# Reading the interface of a minibinder for a Bacilli DNA-binding protein

Target sequence: MNELTILLSDTQKQRLQEAIHKLLENEITQFQIDLGLNNRYLKKHQLCQYLNLSNNTIDKLITVGLPRISINGIVLYDKLEIDNWLKKYA

Starting binder: PGEEELLELKTEQAAELTELIAKVLARIATREISNFVYNNLNNNGGGGDDDDDAMTKEEIAETVDKYISLFYRIVSKIRVIIFSFFLQ

In silico complex, binder last:
């Protein structure tokens, strides 16, 4: 029974898998752009989404030296510097 | 009679695969939404922060709606793809 529930050839199965992967990559990439997560400079809430961390956890990381830019009341996080800083603790 | 039976089998398999993938995507979407909400609703305990970029309750809800819309859009497009492969 279960062995006969798939009516696609091996080539068709591979092509289907590739089409689904491409669709998911495209949709997720566009979604991340819509949230501003593809920007080099992030706001704090975007950084929370980028790292999948809570606001309180980011506050703790700031106390131990997480890079941030503060100019005239504007706070930004350089994603490249954040990634490099994190690599020091790998 | 064979053609109708084959078409029914193809349709059933396409629907079953679509449902399986939709269930996996629903679990992922639920987890991502829960993490997003958790990470953004705890700002009340962080008073005294010099960053005024905290999301409002309405902004959080809008973003949750975006996650939900993405989930349904992906499932809808995946269903079209799957049925096109089975019914060619």
């Amino acid at each position: 029974m279960n062995e006969l529930t798939i009516l696609l050839s091996d080539t068709q199965k591979q092509r289907l898998q590739e089409a689904i992967h491409k669709l998911l990559e495209n949709e997720i990439t566009q979604f991340q752009i819509d949230l501003g997560l593809n920007n080099r400079y992030l706001k704090k809430h975007q950084l929370c989404q980028y790292l999948n961390l809570s606001n309180n956890t980011i506050d703790k990381l700031i106390t131990v030296g997480l890079p941030r830019i503060s100019i005239n009341g504007i706070v930004l996080y350089d994603k490249l510097e954040i990634d490099n800083w994190l690599k020091k603790y790998a | 009679p064979g053609e109708e039976e084959l078409l029914e089998l193809k349709t059933e398999q396409a629907a079953e695969l679509t449902e399986l993938i939709a269930k996996v995507l629903a679990r992922i979407a639920t987890r991502e939404i829960s993490n997003f909400v958790y990470n953004n609703l705890n700002n009340n305990g962080g008073g005294g922060d010099d960053d005024d970029d905290a999301m409002t309750k309405e902004e959080i809800a809008e973003t949750v709606d975006k996650y939900i819309s993405l989930f349904y859009r992906i499932v809808s497009k995946i269903r079209v793809i799957i049925f096109s492969f089975f019914l060619q």

The target is a DNA-binding protein from Bacilli, possibly just one domain of it. The 88-residue binder has two helices joined by a loop. Helix 1 meets target T5 to L7, Q49 and S54. The loop, rich in asparagine and aspartate, reaches target K44, H45, N55 and R68. Helix 2 lies along target L16, I20, L23, L24, E27 and F31.

All structures and binding effects here are computed, and none has been tested experimentally. Substitutions always refer to the binder, and each design is built on and compared with the running best.

## 1. What do L9E, D51P and D53E do?

Prediction: Together they improve binding, and all three carry forward.

In helix 1, E9 gives up the leucine's contact with target L7. In the loop, P51 loses a faint touch on target K44, while E53 rests against K44 in place of the aspartate's contact with K43 and hydrogen bonds to the K44 and H45 backbone. These mostly lost contacts do not explain the gain.

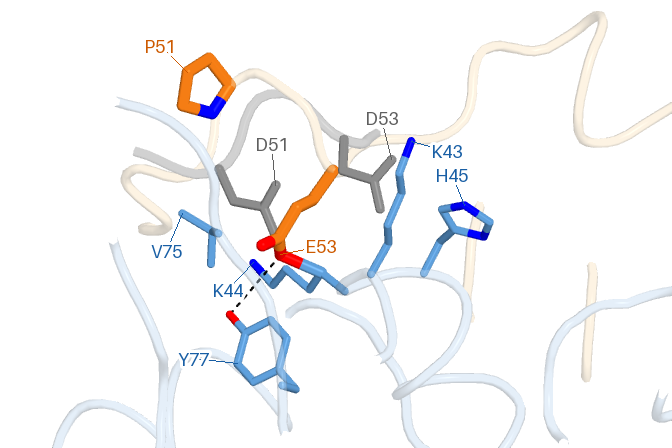
D53E and D51P near target K43, K44 and H45, with old side chains in gray, new ones in orange and target residues in blue. Here and below, any dashes link polar atoms that lie close in one sampled model; the text counts only contacts that most of the models share.

## 2. How does the binder respond to T18V and F85M?

Prediction: Binding is impaired.

Position 18 in helix 1 has no lasting target contact either way. Near the end of helix 2, M85 keeps target L16 but trades R15 for Q12, and binder I81 shifts from target L23 to A19. A flexible methionine may fill this spot less well than a flat ring.

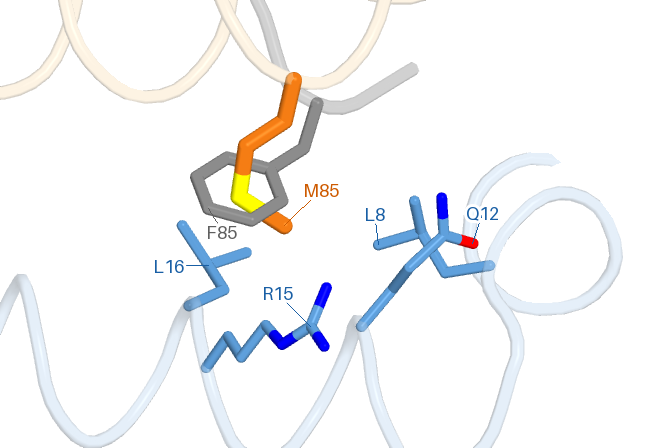
F85M with target Q12, R15 and L16.

## 3. What follows from M55L, Y67H and K77H?

Prediction: The trio severely impairs binding.

The binder can no longer be placed reliably, so only the old contacts offer clues. Loop residue M55 lay against target H45, and in helix 2, Y67 met target F31 while K77 touched L23 and formed a salt bridge with E27. Histidine, shorter and mostly uncharged, would probably replace that lysine poorly.

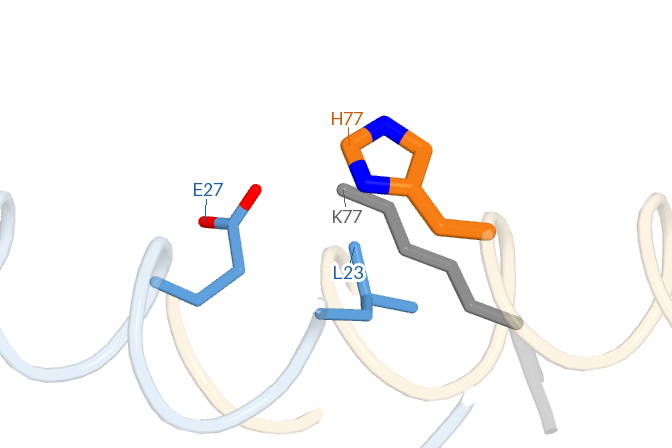
K77H with target L23 and E27.

## 4. What happens with N42T and D50L in the loop?

Prediction: Binding is essentially unchanged, and the running best stays.

T42 drops a marginal contact with target N56. L50 exchanges a salt bridge to target R68 for nonpolar contact with V75, and binder K66 gains a hydrogen bond to the target D34 backbone. Gains and losses may cancel.

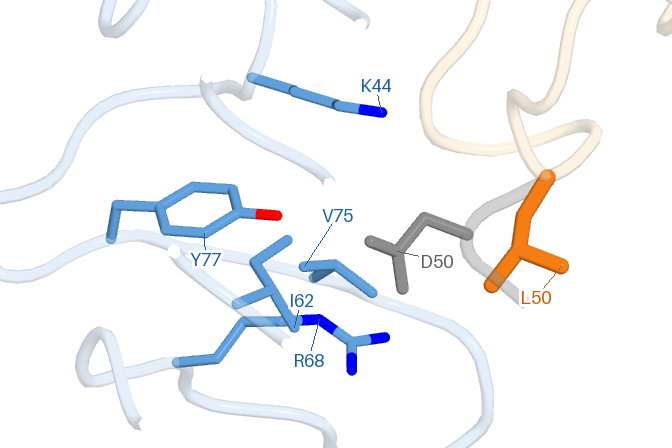
D50L with target R68 and V75.

## 5. How do D49N and Y67E fare?

Prediction: They impair binding sharply.

Loop position 49 makes no sustained contact before or after. E67 still touches target F31, but it puts a charge against a nonpolar ring, near the acidic target E27. That mismatch is a plausible cause, though D49N also removes a charge from the loop.

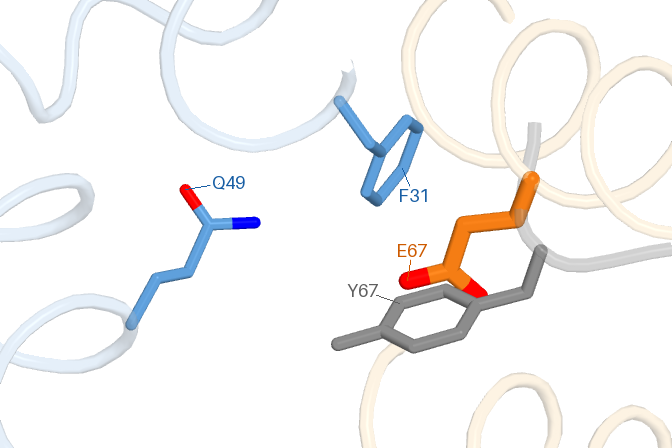
Y67E with target F31 and Q49.

## 6. What comes of K10M and N40Q in helix 1?

Prediction: The pair improves binding and joins the running best.

M10 reaches target L7, which the lysine did not engage. N40 only grazed target H45, whereas the longer Q40 rests against it, hydrogen bonds to its backbone and uses its own backbone to bond with target N55. Binder Q13 also regains backbone hydrogen bonds to target T5 and L7. Either substitution could contribute.

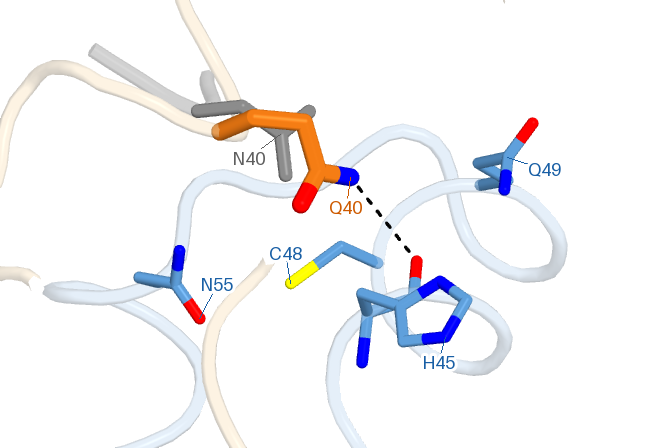
N40Q with target H45 and N55.

## 7. What is the effect of Q13I and D52E?

Prediction: Binding is strongly impaired.

In helix 1, Q13 hydrogen bonded to the backbone of target T5 and L7. Isoleucine has no polar group for that job and merely brushes L4. In the loop, E52 firms up contact with target G73, but binder E16, K66 and I78 lose contacts elsewhere. Leaving the target backbone without its partner seems the likelier problem.

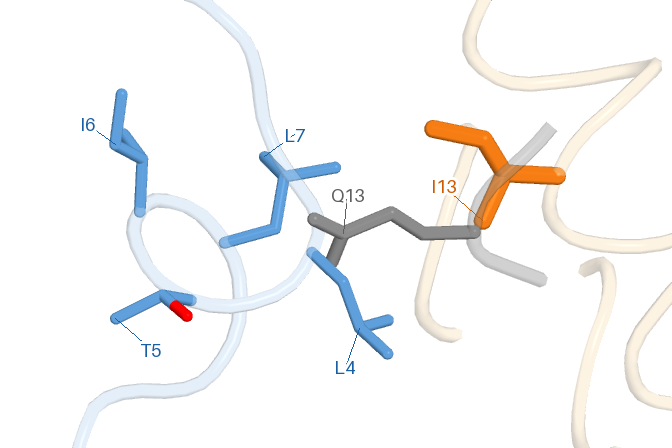
Q13I with target L4, T5, I6 and L7.

## 8. Where do P51D and I82V lead?

Prediction: Binding improves, and both are kept.

Restoring the original aspartate brings loop position 51 into light contact with target G73, I74 and V75. In helix 2, V82 skims target L16 and I20 just as isoleucine did. Binder N43 and N44 gain contacts with target N55 and N56, although Q13, I78 and F86 lose some. Removing the rigid proline may let the loop settle better.

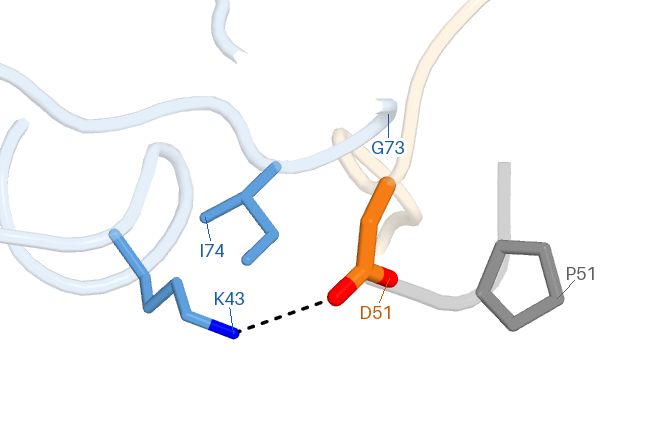
P51D with target K43, G73 and I74, the old binder laid onto the new pose.

## 9. What do L17M, L70Q and R73L change?

Prediction: They greatly impair binding.

No dependable binding arrangement emerges. L17 in helix 1 only grazed target L4 and L16. In helix 2, L70 covered target E27 and F31, and R73 formed a salt bridge with E27. Making the first polar and the second nonpolar probably mismatches both.

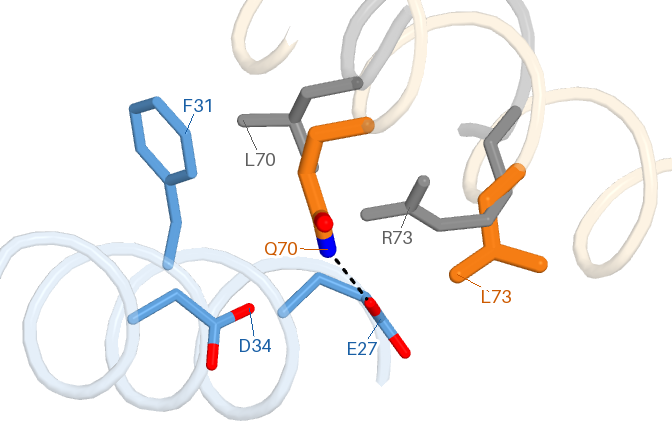
L70Q and R73L with target E27 and F31.

## 10. How do D50S and Y67F play out?

Prediction: This pair impairs binding.

D50 hydrogen bonds to target S70 in the running best, and the shorter serine loses that link. Binder N42 also loses hydrogen bonds to target S54 and N56. F67 keeps its contact with target F31, so the visible damage is in the loop, though the missing tyrosine hydroxyl may matter too.

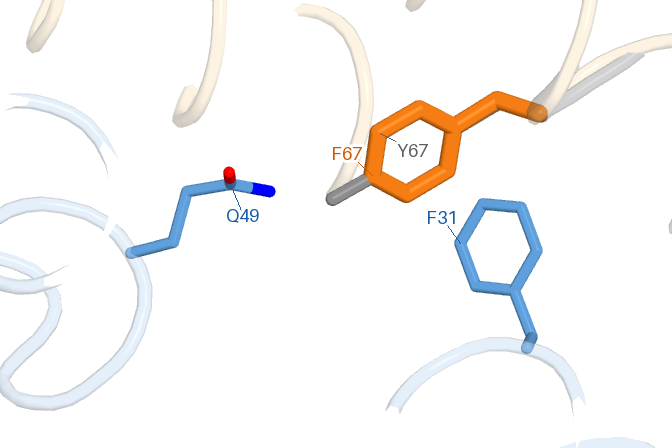
Y67F with target F31 and Q49.

## 11. What about L17Q with Y67F?

Prediction: Binding is heavily impaired.

The modeled placement becomes too uncertain to read contacts. L17 had little contact with the target, but a polar glutamine there might disturb the binder's own helix packing. The share due to Y67F, beside target F31, is unknown.

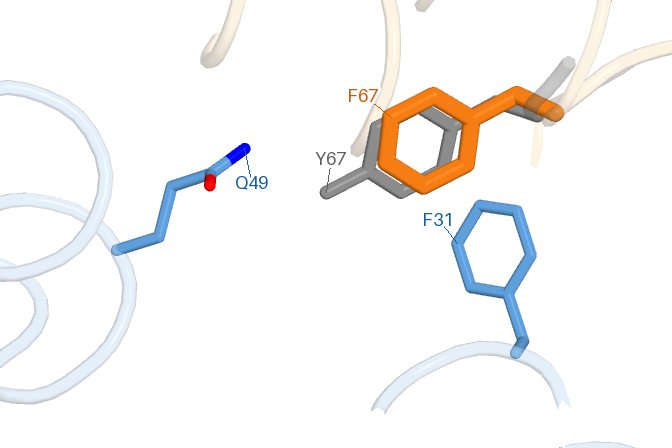
Y67F near target F31 and Q49.

## 12. What results from F36I and L70I?

Prediction: The two impair binding by a wide margin.

I70 retains the leucine's contacts with target E27 and F31. In helix 1, I36 loses the ring's contact with target Q49, and nearby binder N39 loses contacts with target N52, L53 and S54. The ring may hold this end of the helix in place, and isoleucine's branching may also suit helices less well.

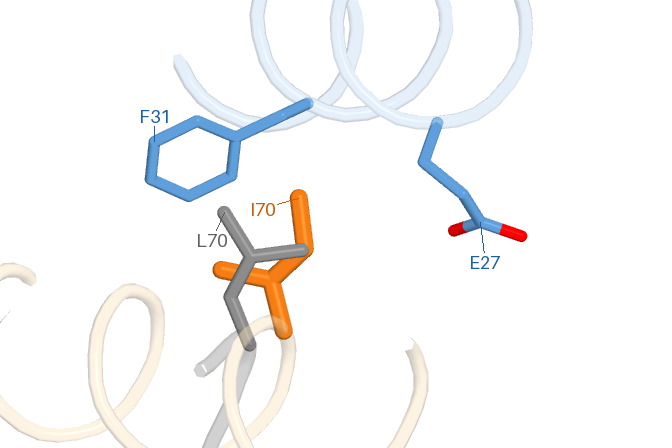
L70I with target E27 and F31.

## 13. How does the loop take D51H and D52Y?

Prediction: Binding is impaired.

D52 sits among target K44, V75 and Y77, with a salt bridge to R68 and a hydrogen bond to Y77. Neither new ring holds a target contact. Binder D50 gains a salt bridge to target K44 but comes close to the like-charged D59. Small acids appear to suit this basic patch better.

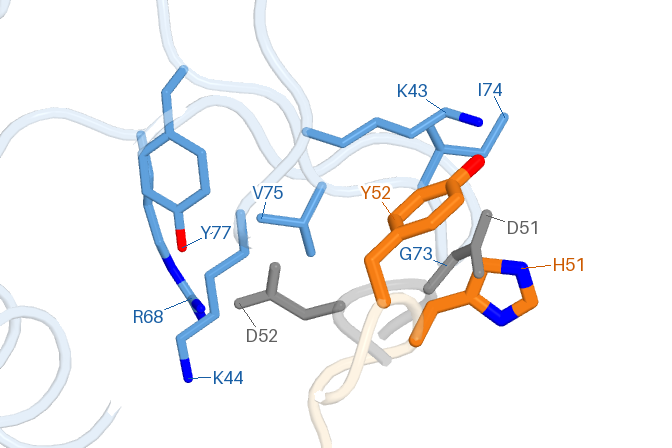
D52Y and D51H with target K44, R68, V75 and Y77.

## 14. What do Y67F and R73A do in helix 2?

Prediction: They impair binding substantially.

F67 still meets target F31, but A73 cannot form arginine's salt bridge with target E27. Binder N42 also loses contacts with target S54 and N56. The missing charge is a reasonable suspect, although Y67F is never tested alone.

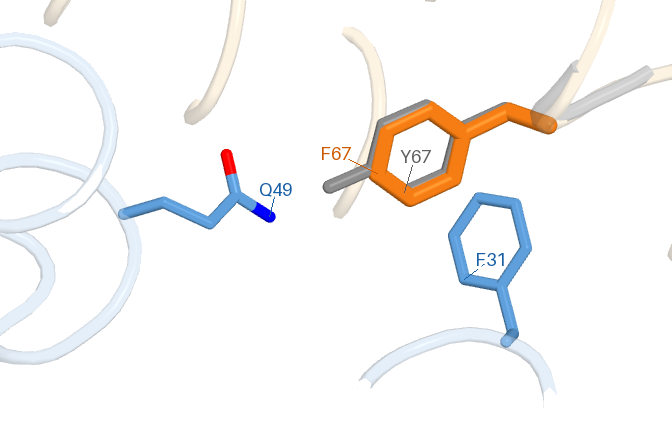
Y67F beside target F31 and Q49.

## 15. What is the outcome of E16D and L70R?

Prediction: Binding is badly impaired.

The shorter D16 in helix 1 slips off target L4 and just grazes M1. R70 keeps target F31 and forms salt bridges with E27 and D34, but binder R73 loses its bridge to E27 and D52 its bridge to R68. The new arginine may compete with its neighbor for the same acid.

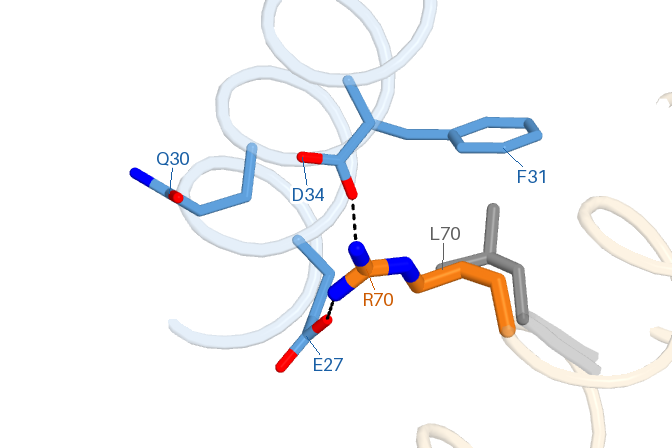
L70R with target E27, F31 and D34.

## 16. What happens with L6Q and E9L?

Prediction: Binding stays about the same, and neither is kept.

Early in helix 1, Q6 brushes target L7 as leucine did, and L9 contacts L7 as E9 does in the running best. Binder E16 and D52 lose some contacts at little apparent net cost. This edge seems tolerant.

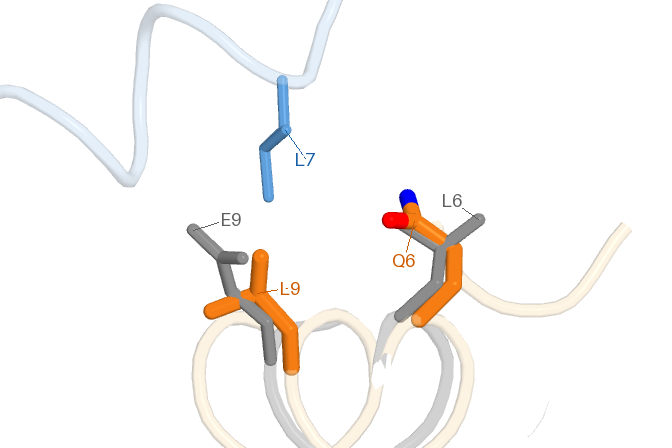
E9L and L6Q with target L7.

## What this target wants

The best overall is design 8, which carries L9E, K10M, N40Q, D53E and I82V. It is predicted to bind far better than the start, with a confidently modeled interface.

Final binder: PGEEELLEEMTEQAAELTELIAKVLARIATREISNFVYNQLNNNGGGGDDDDEAMTKEEIAETVDKYISLFYRIVSKIRVIVFSFFLQ

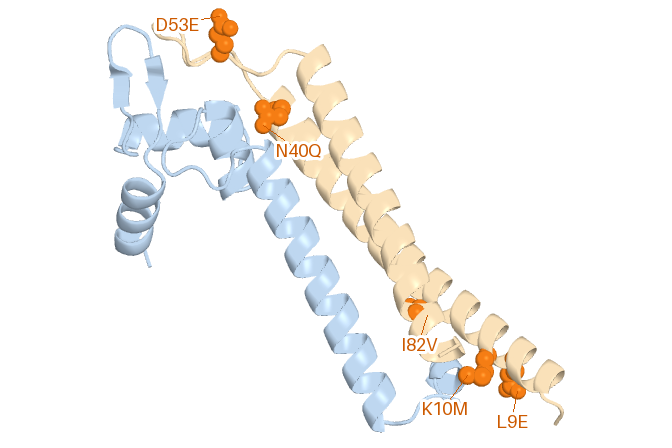
The final complex, with the target pale blue, the binder pale orange and side chains that differ from the start as orange spheres.

Because substitutions came in groups, preferences at single positions are inferences. In helix 1, the predictions favor methionine at 10 and glutamine at 13 beside target L7, an aromatic at 36 against Q49, and glutamine at 40 to reach H45. Binder N39, N42 and N44 supply hydrogen bonds along target N52 to N56, and loop aspartates at 49, 50 and 52 meet target R68, S70 and Y77.

In helix 2, the predictions favor Y67 and L70 against target F31, with the positive R73 and K77 facing E27. Nonpolar I74, I78, I81, F85 and F86 cover target L24, L23, L16 and L8.

They disfavor designs that remove the charges facing target E27, put charges at binder 67 or 70, make position 17 polar, drop the polar group at 13 or the rings at 36 and 85, or replace the aspartates at 51 and 52 with bulky rings.